# Editing a minibinder against cellulose synthase subunit BcsC

The starting design is a largely helical minibinder of 75 residues that has no reliably modelled position on its target, the bacterial cellulose synthase subunit BcsC. All structures and binding effects described here are computed, so experiments could tell a different story.

Target sequence: MDSGNTNAVRGLANIYRQQSPEKAEAFIASLSASQRRSIDDIERSLQNDRLAQQAEALENQGKWAQAAALQRQRLALDPGSVWITYRLSQDLWQAGQRSQADTLMRNLAQQKPNDPEQVYAYGLYLSGHDQDRAALAHINSLPRAQWNSNIQELVNRLAKRSGAGNR

Starting binder sequence: PTVREQVEDMTDAELEAVLQAALRRAFPGQDFPEIDWAKLHQLSFSDKVRLLELVVEGASREAIIREYRRKLAKQ

Predicted structure:
């Protein structure tokens, strides 16, 4: 069970990971040391998933600074991640560290220019913190051919909200 | 009023908080390890509203997870 085993182990690990970090961890615990080494990248991803759940628990308790510390550990495991960066920025904002959150998102935008995923995440950040005009300006920096449906929906909502904001 | 009408003025972050609270209320004492908050941020506002509609309508845990996965796969 040598050459085909690694592919099957990876396939099952990924299936269980999509279900929950706990299920994937239970599956990996059943593997030999050799099998576990063959999926070390998946195990790092699961480590990240578990940290995400722990951060969520802290966020639900209003422990924003502690949640942010876990998001930083997640970024160490997955540097440059758009969505971990976004989550960290939200935790920092809630912790009252708004300058750090702003800097973090600005740095992300500089690291990943013209990345639709980054543009959407920064758009959400800006529009979620009362900066709709900045969000639209940032989105408009992305060529229209690269806009996805999430970006288009956000633009439509911000345009409608801007018109409705004339109270 | 419809669920969409009740939440249409919320930010995405506010809607996410409402969705999380609704899940906890509908399924007390249950975790949703299948739903990753980091990946939830990637869904559109309309997709999050749809998930909230399912929760309010009394959809099963399995149906909610299936819809979440379907929406996420379309990213």
């Amino acid at each position: 069970m040598d050459s085909g085993n690694t592919n099957a182990v990876r396939g099952l690990a990924n299936i269980y990971r999509q279900q929950s970090p706990e299920k994937a961890e239970a599956f990996i615990a059943s593997l030999s040391a050799s099998q576990r080494r063959s999926i070390d990248d998946i195990e790092r991803s699961l480590q990240n998933d578990r940290l995400a759940q722990q951060a969520e628990a802290l966020e639900n308790q209003g422990k924003w600074a502690q949640a942010a510390a876990l998001q930083r550990q997640r970024l160490a495991l997955d540097p440059g991640s758009v969505w971990i960066t976004y989550r960290l920025s939200q935790d920092l904002w809630q912790a009252g560290q708004r300058s750090q959150a702003d800097t973090l998102m600005r740095n992300l935008a500089q690291q990943k220019p013209n990345d639709p995923e980054q543009v959407y995440a920064y758009g959400l950040y800006l529009s979620g913190h009362d900066q709709d005009r900045a969000a639209l300006a940032h989105i408009n920096s992305l060529p229209r051919a690269q806009w996805n449906s999430n970006i288009q929906e956000l633009v439509n909502r911000l345009a409608k909200r801007s018109g409705a904001g004339n109270r | 009023p419809t669920v969409r009408e009740q939440v249409e003025d919320m930010t995405d972050a506010e809607l996410e908080a409402v969705l999380q609270a609704a899940l906890r209320r509908a399924f007390p004492g249950q975790d949703f390890p299948e739903i990753d908050w980091a990946k939830l941020h990637q869904l559109s506002f309309s997709d999050k509203v749809r998930l909230l509609e399912l929760v309010v309508e009394g959809a099963s845990r399995e149906a909610i997870i299936r819809e979440y996965r379907r929406k996420l796969a379309k990213q």

Each round applies several edits to the baseline, meaning the best design so far. Edits are always in the binder, and target residues are identified as such.

## Round 1: p.Asp12Pro/p.Gln20Tyr/p.Glu34Met

The combination p.Asp12Pro/p.Gln20Tyr/p.Glu34Met is predicted to diminish binding. It removes negative charges from helix 2 and a loop, and adds an aromatic ring to helix 2. Neither design has a dependable placement, so contacts cannot explain the result. The starting design remains the baseline.

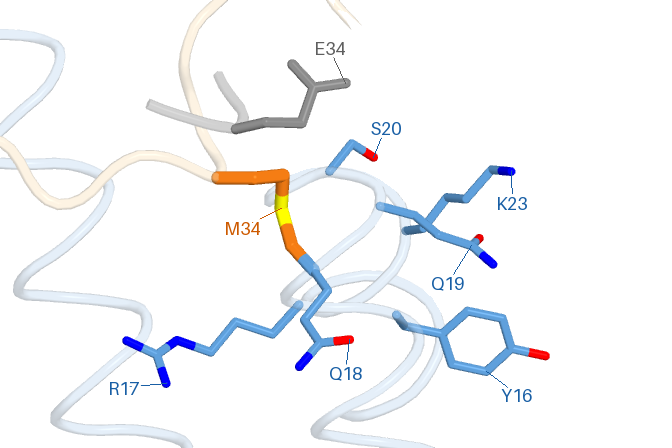
Edit p.Glu34Met, with the old side chain in gray, the new one in orange and target residues, including Tyr16, Arg17 and Gln18, in blue. In every panel, a dashed line is a polar contact in that particular model; the text counts only contacts that most of the models share.

## Round 2: p.Gln20Phe/p.Ser44Asn/p.Arg69Phe

With p.Gln20Phe/p.Ser44Asn/p.Arg69Phe, the design is a poorer predicted binder. Hydrophobic rings replace polar side chains in helices 2 and 5, and a loop serine becomes a larger amide. The binder's position stays uncertain, leaving no structural explanation, and the edits are dropped.

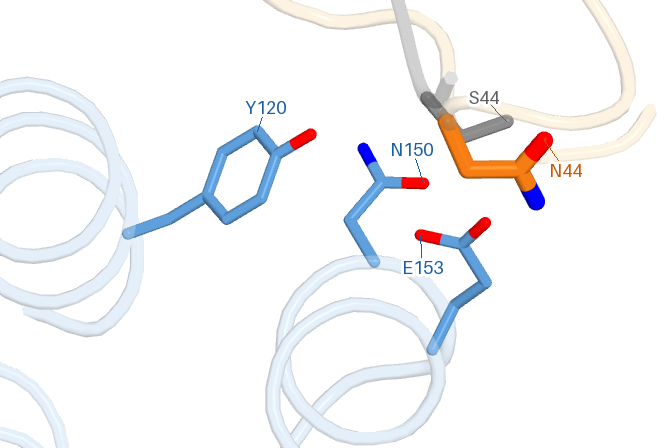
Edit p.Ser44Asn with target Tyr120, Asn150 and Glu153.

## Round 3: p.Arg24Met/p.Phe45Trp/p.Arg69Lys

Predicted binding diminishes with p.Arg24Met/p.Phe45Trp/p.Arg69Lys. Helix 2 loses a positive charge, helix 4 gains a bulkier ring and helix 5 exchanges one basic residue for another. No trustworthy interface emerges to show which change matters, and the baseline stands.

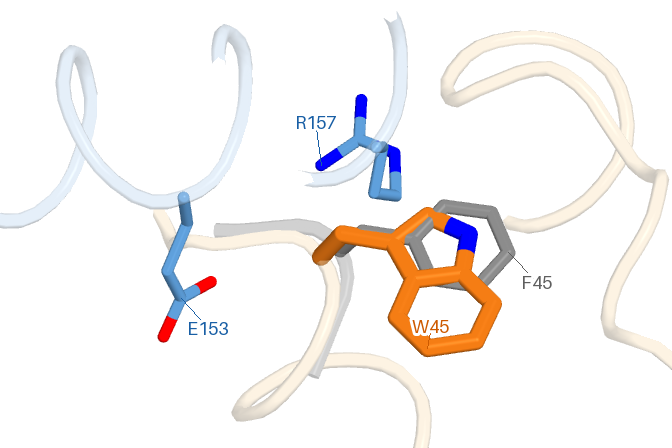
Edit p.Phe45Trp with target Glu153 and Arg157.

## Round 4: p.Met10Ala/p.Asp36Glu/p.Phe45Tyr

The p.Met10Ala/p.Asp36Glu/p.Phe45Tyr variant is a poorer predicted binder. One loop side chain is shortened, another is lengthened, and the ring in helix 4 acquires a hydroxyl. With the binding mode still unresolved, the cause is unclear. None of the edits is kept.

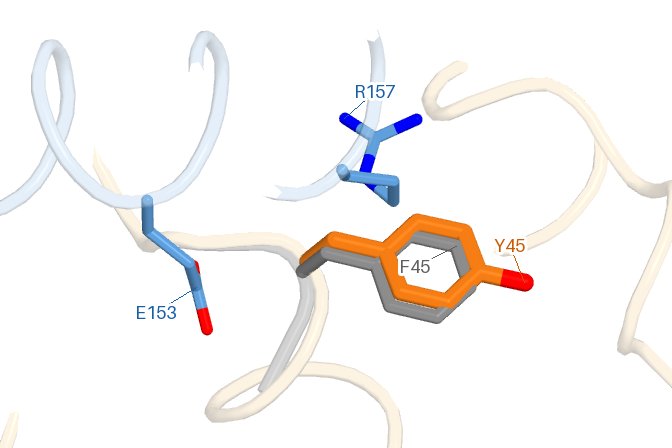
Edit p.Phe45Tyr with target Glu153 and Arg157.

## Round 5: p.Glu8Ile/p.His41Asn/p.Phe45Leu

Together, p.Glu8Ile/p.His41Asn/p.Phe45Leu are predicted to diminish binding. A loop acid turns hydrophobic, and helices 3 and 4 each lose a ring. Again there are no reliable contacts to interpret, and the starting design is retained.

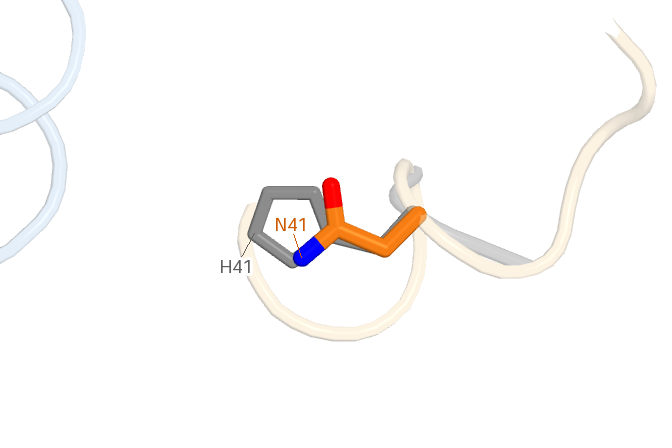
Edit p.His41Asn, with the old binder laid onto the new pose and no target residue near enough to draw.

## Round 6: p.Met10Leu/p.Ala17Arg/p.Gln20Asn

The combination p.Met10Leu/p.Ala17Arg/p.Gln20Asn is predicted to boost binding. The binder now takes up a defined position. Its loop residue Leu10 makes a backbone hydrogen bond to target Arg157. In helix 2, binder Asn20 hydrogen-bonds to target Asn60, while binder Arg17 only grazes target Gln94.

Amides can both donate and accept hydrogen bonds, and the shorter asparagine may suit the spacing here better than glutamine. No single edit can be credited, however, and all three pass into the new baseline.

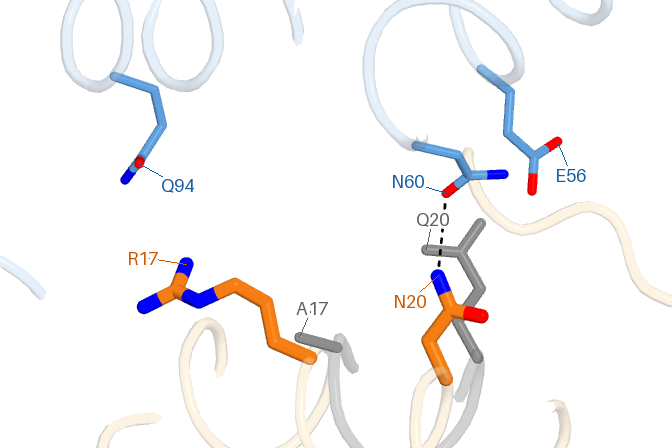
Edits p.Gln20Asn/p.Ala17Arg with target Glu56, Asn60 and Gln94.

## Round 7: p.His41Trp/p.Ser44His/p.Ser46Asn

A far poorer predicted binder results from p.His41Trp/p.Ser44His/p.Ser46Asn. In the baseline, binder His41 lies against target Trp83, Tyr86 and Arg87 and hydrogen-bonds to that arginine. Binder Ser44 skims target Tyr120, Asn150 and Glu153, and binder Ser46 hydrogen-bonds to the same glutamate through backbone and side chain. The variant loses its defined position, perhaps because larger residues crowd this surface, and is discarded.

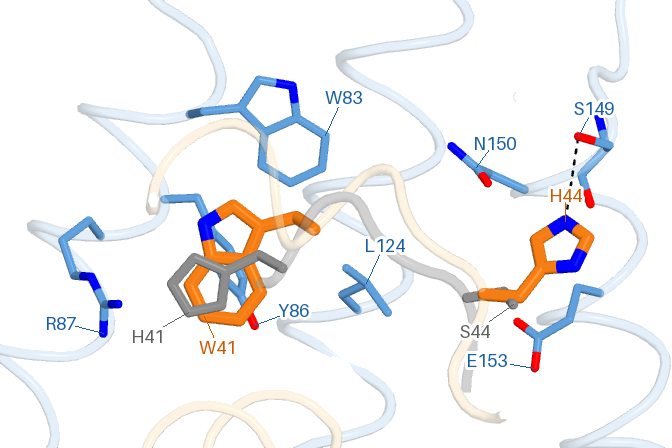
Edits p.His41Trp/p.Ser44His with target residues including Trp83, Tyr86, Arg87, Asn150 and Glu153.

## Round 8: p.Thr11Ile/p.Asp12Ser/p.Asn20Asp

The edits p.Thr11Ile/p.Asp12Ser/p.Asn20Asp are predicted to diminish binding sharply. Beforehand, binder Thr11 rests on target Gly128, and binder Asp12 contacts target Leu124 while forming a salt bridge with target Arg157. Serine cannot supply that charge, and aspartate at position 20 lacks the amide donor that asparagine can offer target Asn60. Either change might explain why the variant cannot be placed reliably. The baseline is unchanged.

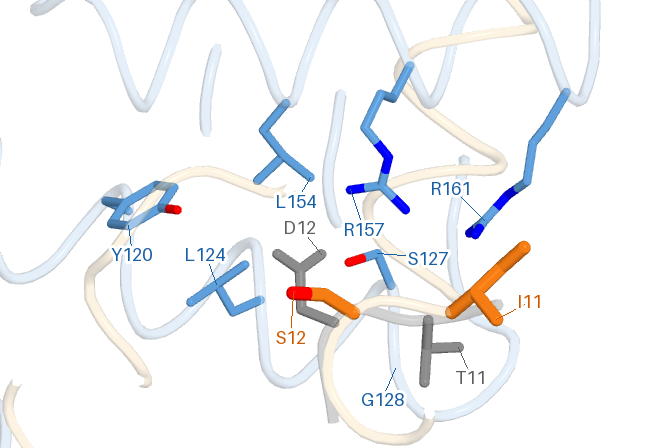
Edits p.Thr11Ile/p.Asp12Ser, laid onto the earlier design's pose, with target residues including Leu124, Gly128 and Arg157.

## Round 9: p.Asp9Trp/p.Ser44Thr/p.Ser46His

With p.Asp9Trp/p.Ser44Thr/p.Ser46His, the design is a much poorer predicted binder. Binder Asp9 has only marginal contact with target Arg161 in the baseline, and binder Ser44 is also lightly engaged. Histidine at position 46, however, removes the hydroxyl that bonds to target Glu153. That loss is a plausible contributor, although the variant has no settled pose in which to check it. The edits are set aside.

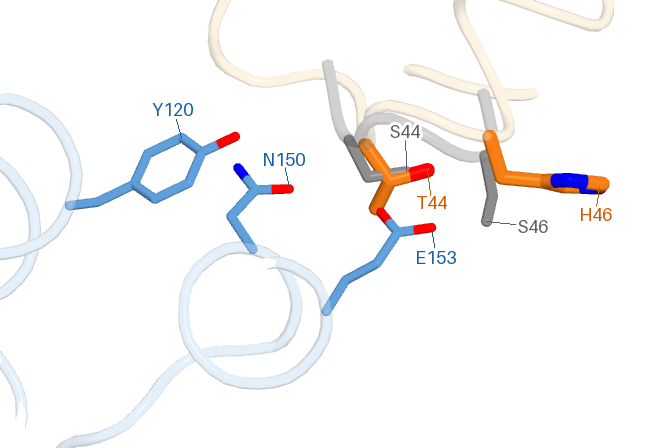
Edits p.Ser44Thr/p.Ser46His with target Tyr120, Asn150 and Glu153.

## Round 10: p.Arg24His/p.Phe45Tyr/p.Ser46Lys

Predicted binding diminishes with p.Arg24His/p.Phe45Tyr/p.Ser46Lys. In the baseline, binder Arg24 brushes target Asn60, while binder Phe45 leans on target Arg157 and makes a backbone hydrogen bond to target Glu153. Lysine at position 46 could in principle pair with that glutamate, yet the variant's placement becomes uncertain. Hydrogen-bond geometry may matter more here than opposite charge. The round 6 design stays as the baseline.

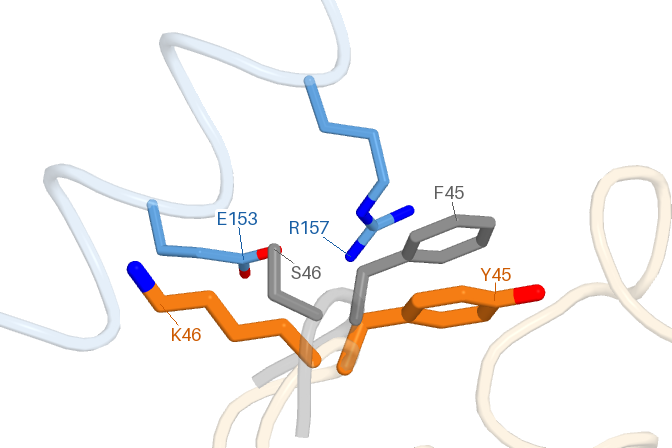
Edits p.Phe45Tyr/p.Ser46Lys with target Glu153 and Arg157.

## Round 11: p.Thr11Leu/p.Asp12Tyr/p.Gln42Ile

The p.Thr11Leu/p.Asp12Tyr/p.Gln42Ile variant is a far poorer predicted binder. It replaces the threonine beside target Gly128 and the aspartate paired with target Arg157. It also replaces binder Gln42, which meets target Trp83 and makes a backbone hydrogen bond to target Asn150. As in round 8, changing positions 11 and 12 accompanies loss of a defined interface, suggesting that this compact polar pair helps anchor the binder. Nothing is carried forward.

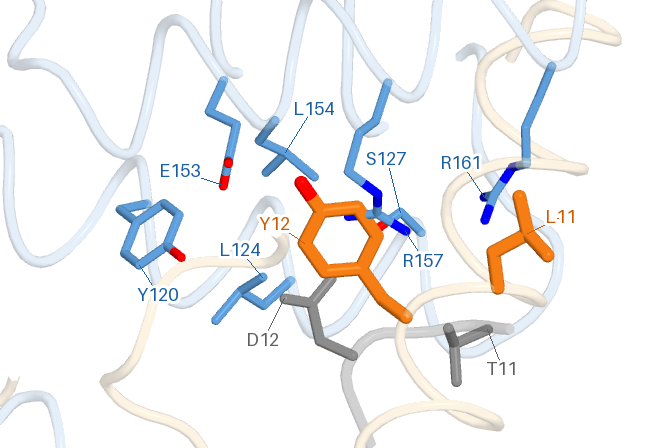
Edits p.Thr11Leu/p.Asp12Tyr, laid onto the earlier design's pose, with target residues including Leu124, Ser127 and Arg157.

## Round 12: p.His41Ser/p.Gln42Arg/p.Lys71Leu

The edits p.His41Ser/p.Gln42Arg/p.Lys71Leu are predicted to boost binding greatly. In helix 3, binder Arg42 preserves the contact with target Trp83 and the backbone bond to target Asn150, and adds a salt bridge with target Glu117. Arginine appears well suited, since its long chain can lie along an aromatic ring while its tip reaches an acid. Binder Ser41 stays against target Trp83 and Tyr86 but gives up histidine's contacts with target Arg87. Position 71 makes no consistent target contact before or after.

Elsewhere, binder Glu16 gains a salt bridge with target Arg87, possibly because the smaller serine frees that arginine. Binder Glu8 gains a backbone hydrogen bond to target Arg157 and binder Pro33 settles against target Gln53, while binder Phe45 loses its backbone bond to target Glu153. The edits' contributions cannot be separated, and all three enter the baseline.

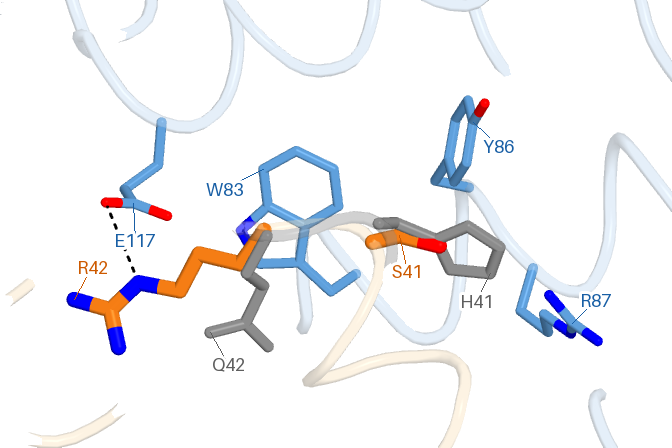
Edits p.His41Ser/p.Gln42Arg with target Trp83, Tyr86, Arg87 and Glu117.

## Round 13: p.Glu8Ser/p.Ala13Arg/p.Arg42Glu

A poorer predicted binder results from p.Glu8Ser/p.Ala13Arg/p.Arg42Glu. Binder Glu42 still contacts target Trp83 and Asn150, but sets a negative charge beside target Glu117, probably turning attraction into repulsion. Position 8 loses its backbone bond to target Arg157, and binder Asn20 switches from target Asn60 to target Glu56.

Binder Arg13 hydrogen-bonds to target Gln90, which alanine scarcely reaches, and binder Phe45 recovers its backbone bond to target Glu153. These gains apparently do not compensate, and the baseline holds.

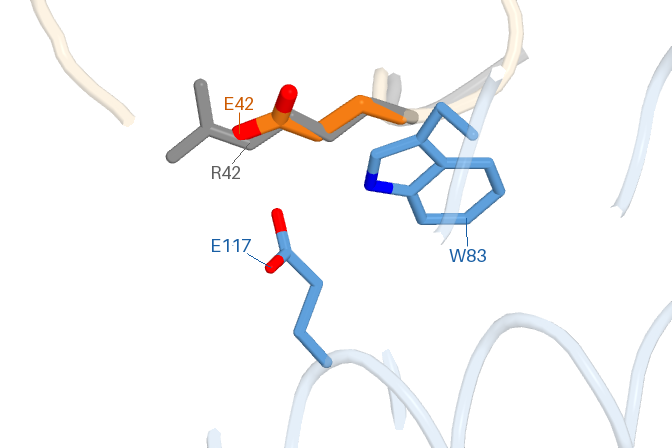
Edit p.Arg42Glu with target Trp83 and Glu117.

## Round 14: p.Pro33Asn/p.Asp36Trp/p.Arg42Ile

Together, p.Pro33Asn/p.Asp36Trp/p.Arg42Ile are predicted to diminish binding severely. Binder Ile42 retains the contacts with target Trp83 and Asn150 but cannot form a salt bridge with target Glu117. Binder Asp36, although near target Asp49, pairs with target Arg74, whereas tryptophan finds no lasting partner. Binder Trp37 also parts from target Arg87, and binder Ala38 from target Trp83 and Ile84.

Binder Asn33 meets target Pro21 and hydrogen-bonds to target Glu22 and Gln53, and binder Ser44 gains a hydrogen bond to target Glu153. The lost salt bridges and packing seem to outweigh these additions, and the edits are dropped.

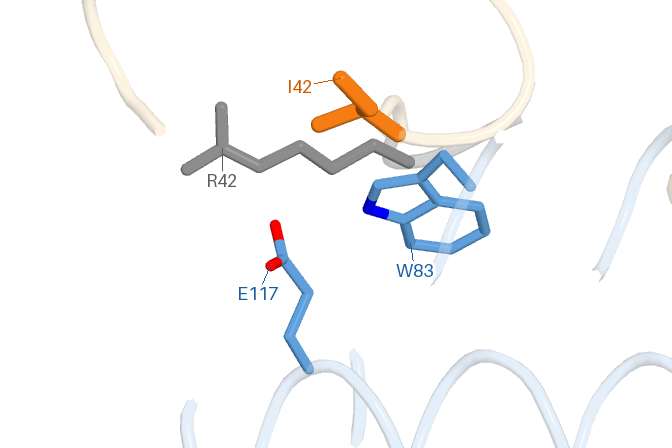
Edit p.Arg42Ile with target Trp83 and Glu117.

## Round 15: p.Phe32Arg/p.Phe45His/p.Ser46Lys

With p.Phe32Arg/p.Phe45His/p.Ser46Lys, the design is a much poorer predicted binder. Binder Lys46 keeps the backbone bond to target Glu153 but loses serine's side-chain bond without forming a salt bridge. Binder His45 still lies against target Arg157, yet binder Glu8 and Leu10 lose their backbone bonds to that arginine.

Binder Arg32 makes glancing contact with target Gln53, from which binder Pro33 separates. The original Phe32 has no regular target partner and may instead support the binder's own loop. The baseline is retained.

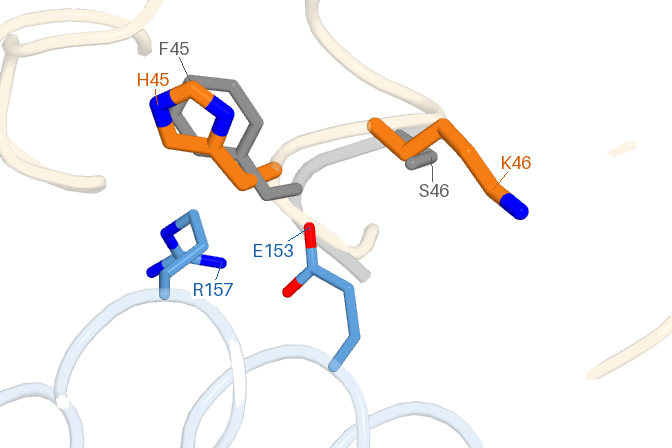
Edits p.Phe45His/p.Ser46Lys with target Glu153 and Arg157.

## The design carrying p.Met10Leu/p.Ala17Arg/p.Gln20Asn/p.His41Ser/p.Gln42Arg/p.Lys71Leu

The best design overall combines the edits of rounds 6 and 12. It is a far better predicted binder than the starting design, with a confidently modelled interface across the target's helices.

Final binder sequence: PTVREQVEDLTDAELERVLNAALRRAFPGQDFPEIDWAKLSRLSFSDKVRLLELVVEGASREAIIREYRRLLAKQ

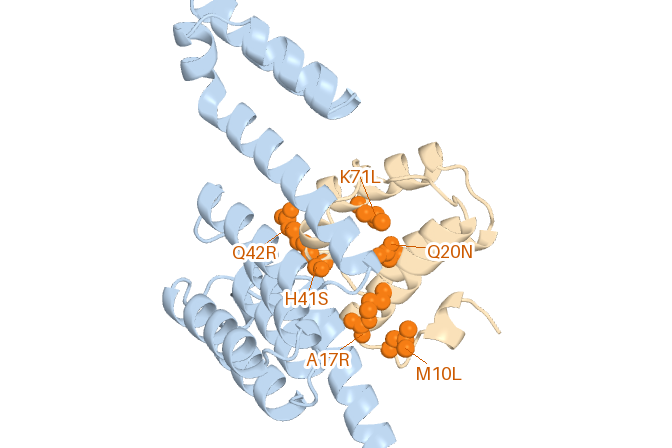
The whole final complex, with the target in pale blue, the binder in pale orange and side chains that differ from the start as orange spheres.

## What this target wants from a binder

The predictions favor complementary charges spread across the site: binder Asp12, Glu16 and Asp36 facing target Arg157, Arg87 and Arg74, respectively, and a long basic side chain at position 42 reaching target Glu117. Helix 3 supplies close packing, with binder Trp37 against target Glu56 and Arg87, and small residues at positions 38 and 41 against target Trp83. Short polar side chains are favored at position 20, for hydrogen bonding to target Asn60, and at position 46, for target Glu153. Binder Phe45 and backbone bonds from positions 8 and 10 further engage target Arg157.

Because every edit is tested alongside others, preferences at single positions remain inferences. With that limit, the predictions disfavor acidic or hydrophobic residues at position 42, larger side chains at positions 44 and 46, and replacement of binder Thr11, Asp12, Asp36 or Phe45. They also favor keeping existing salt bridges over trading them for hydrogen bonds elsewhere.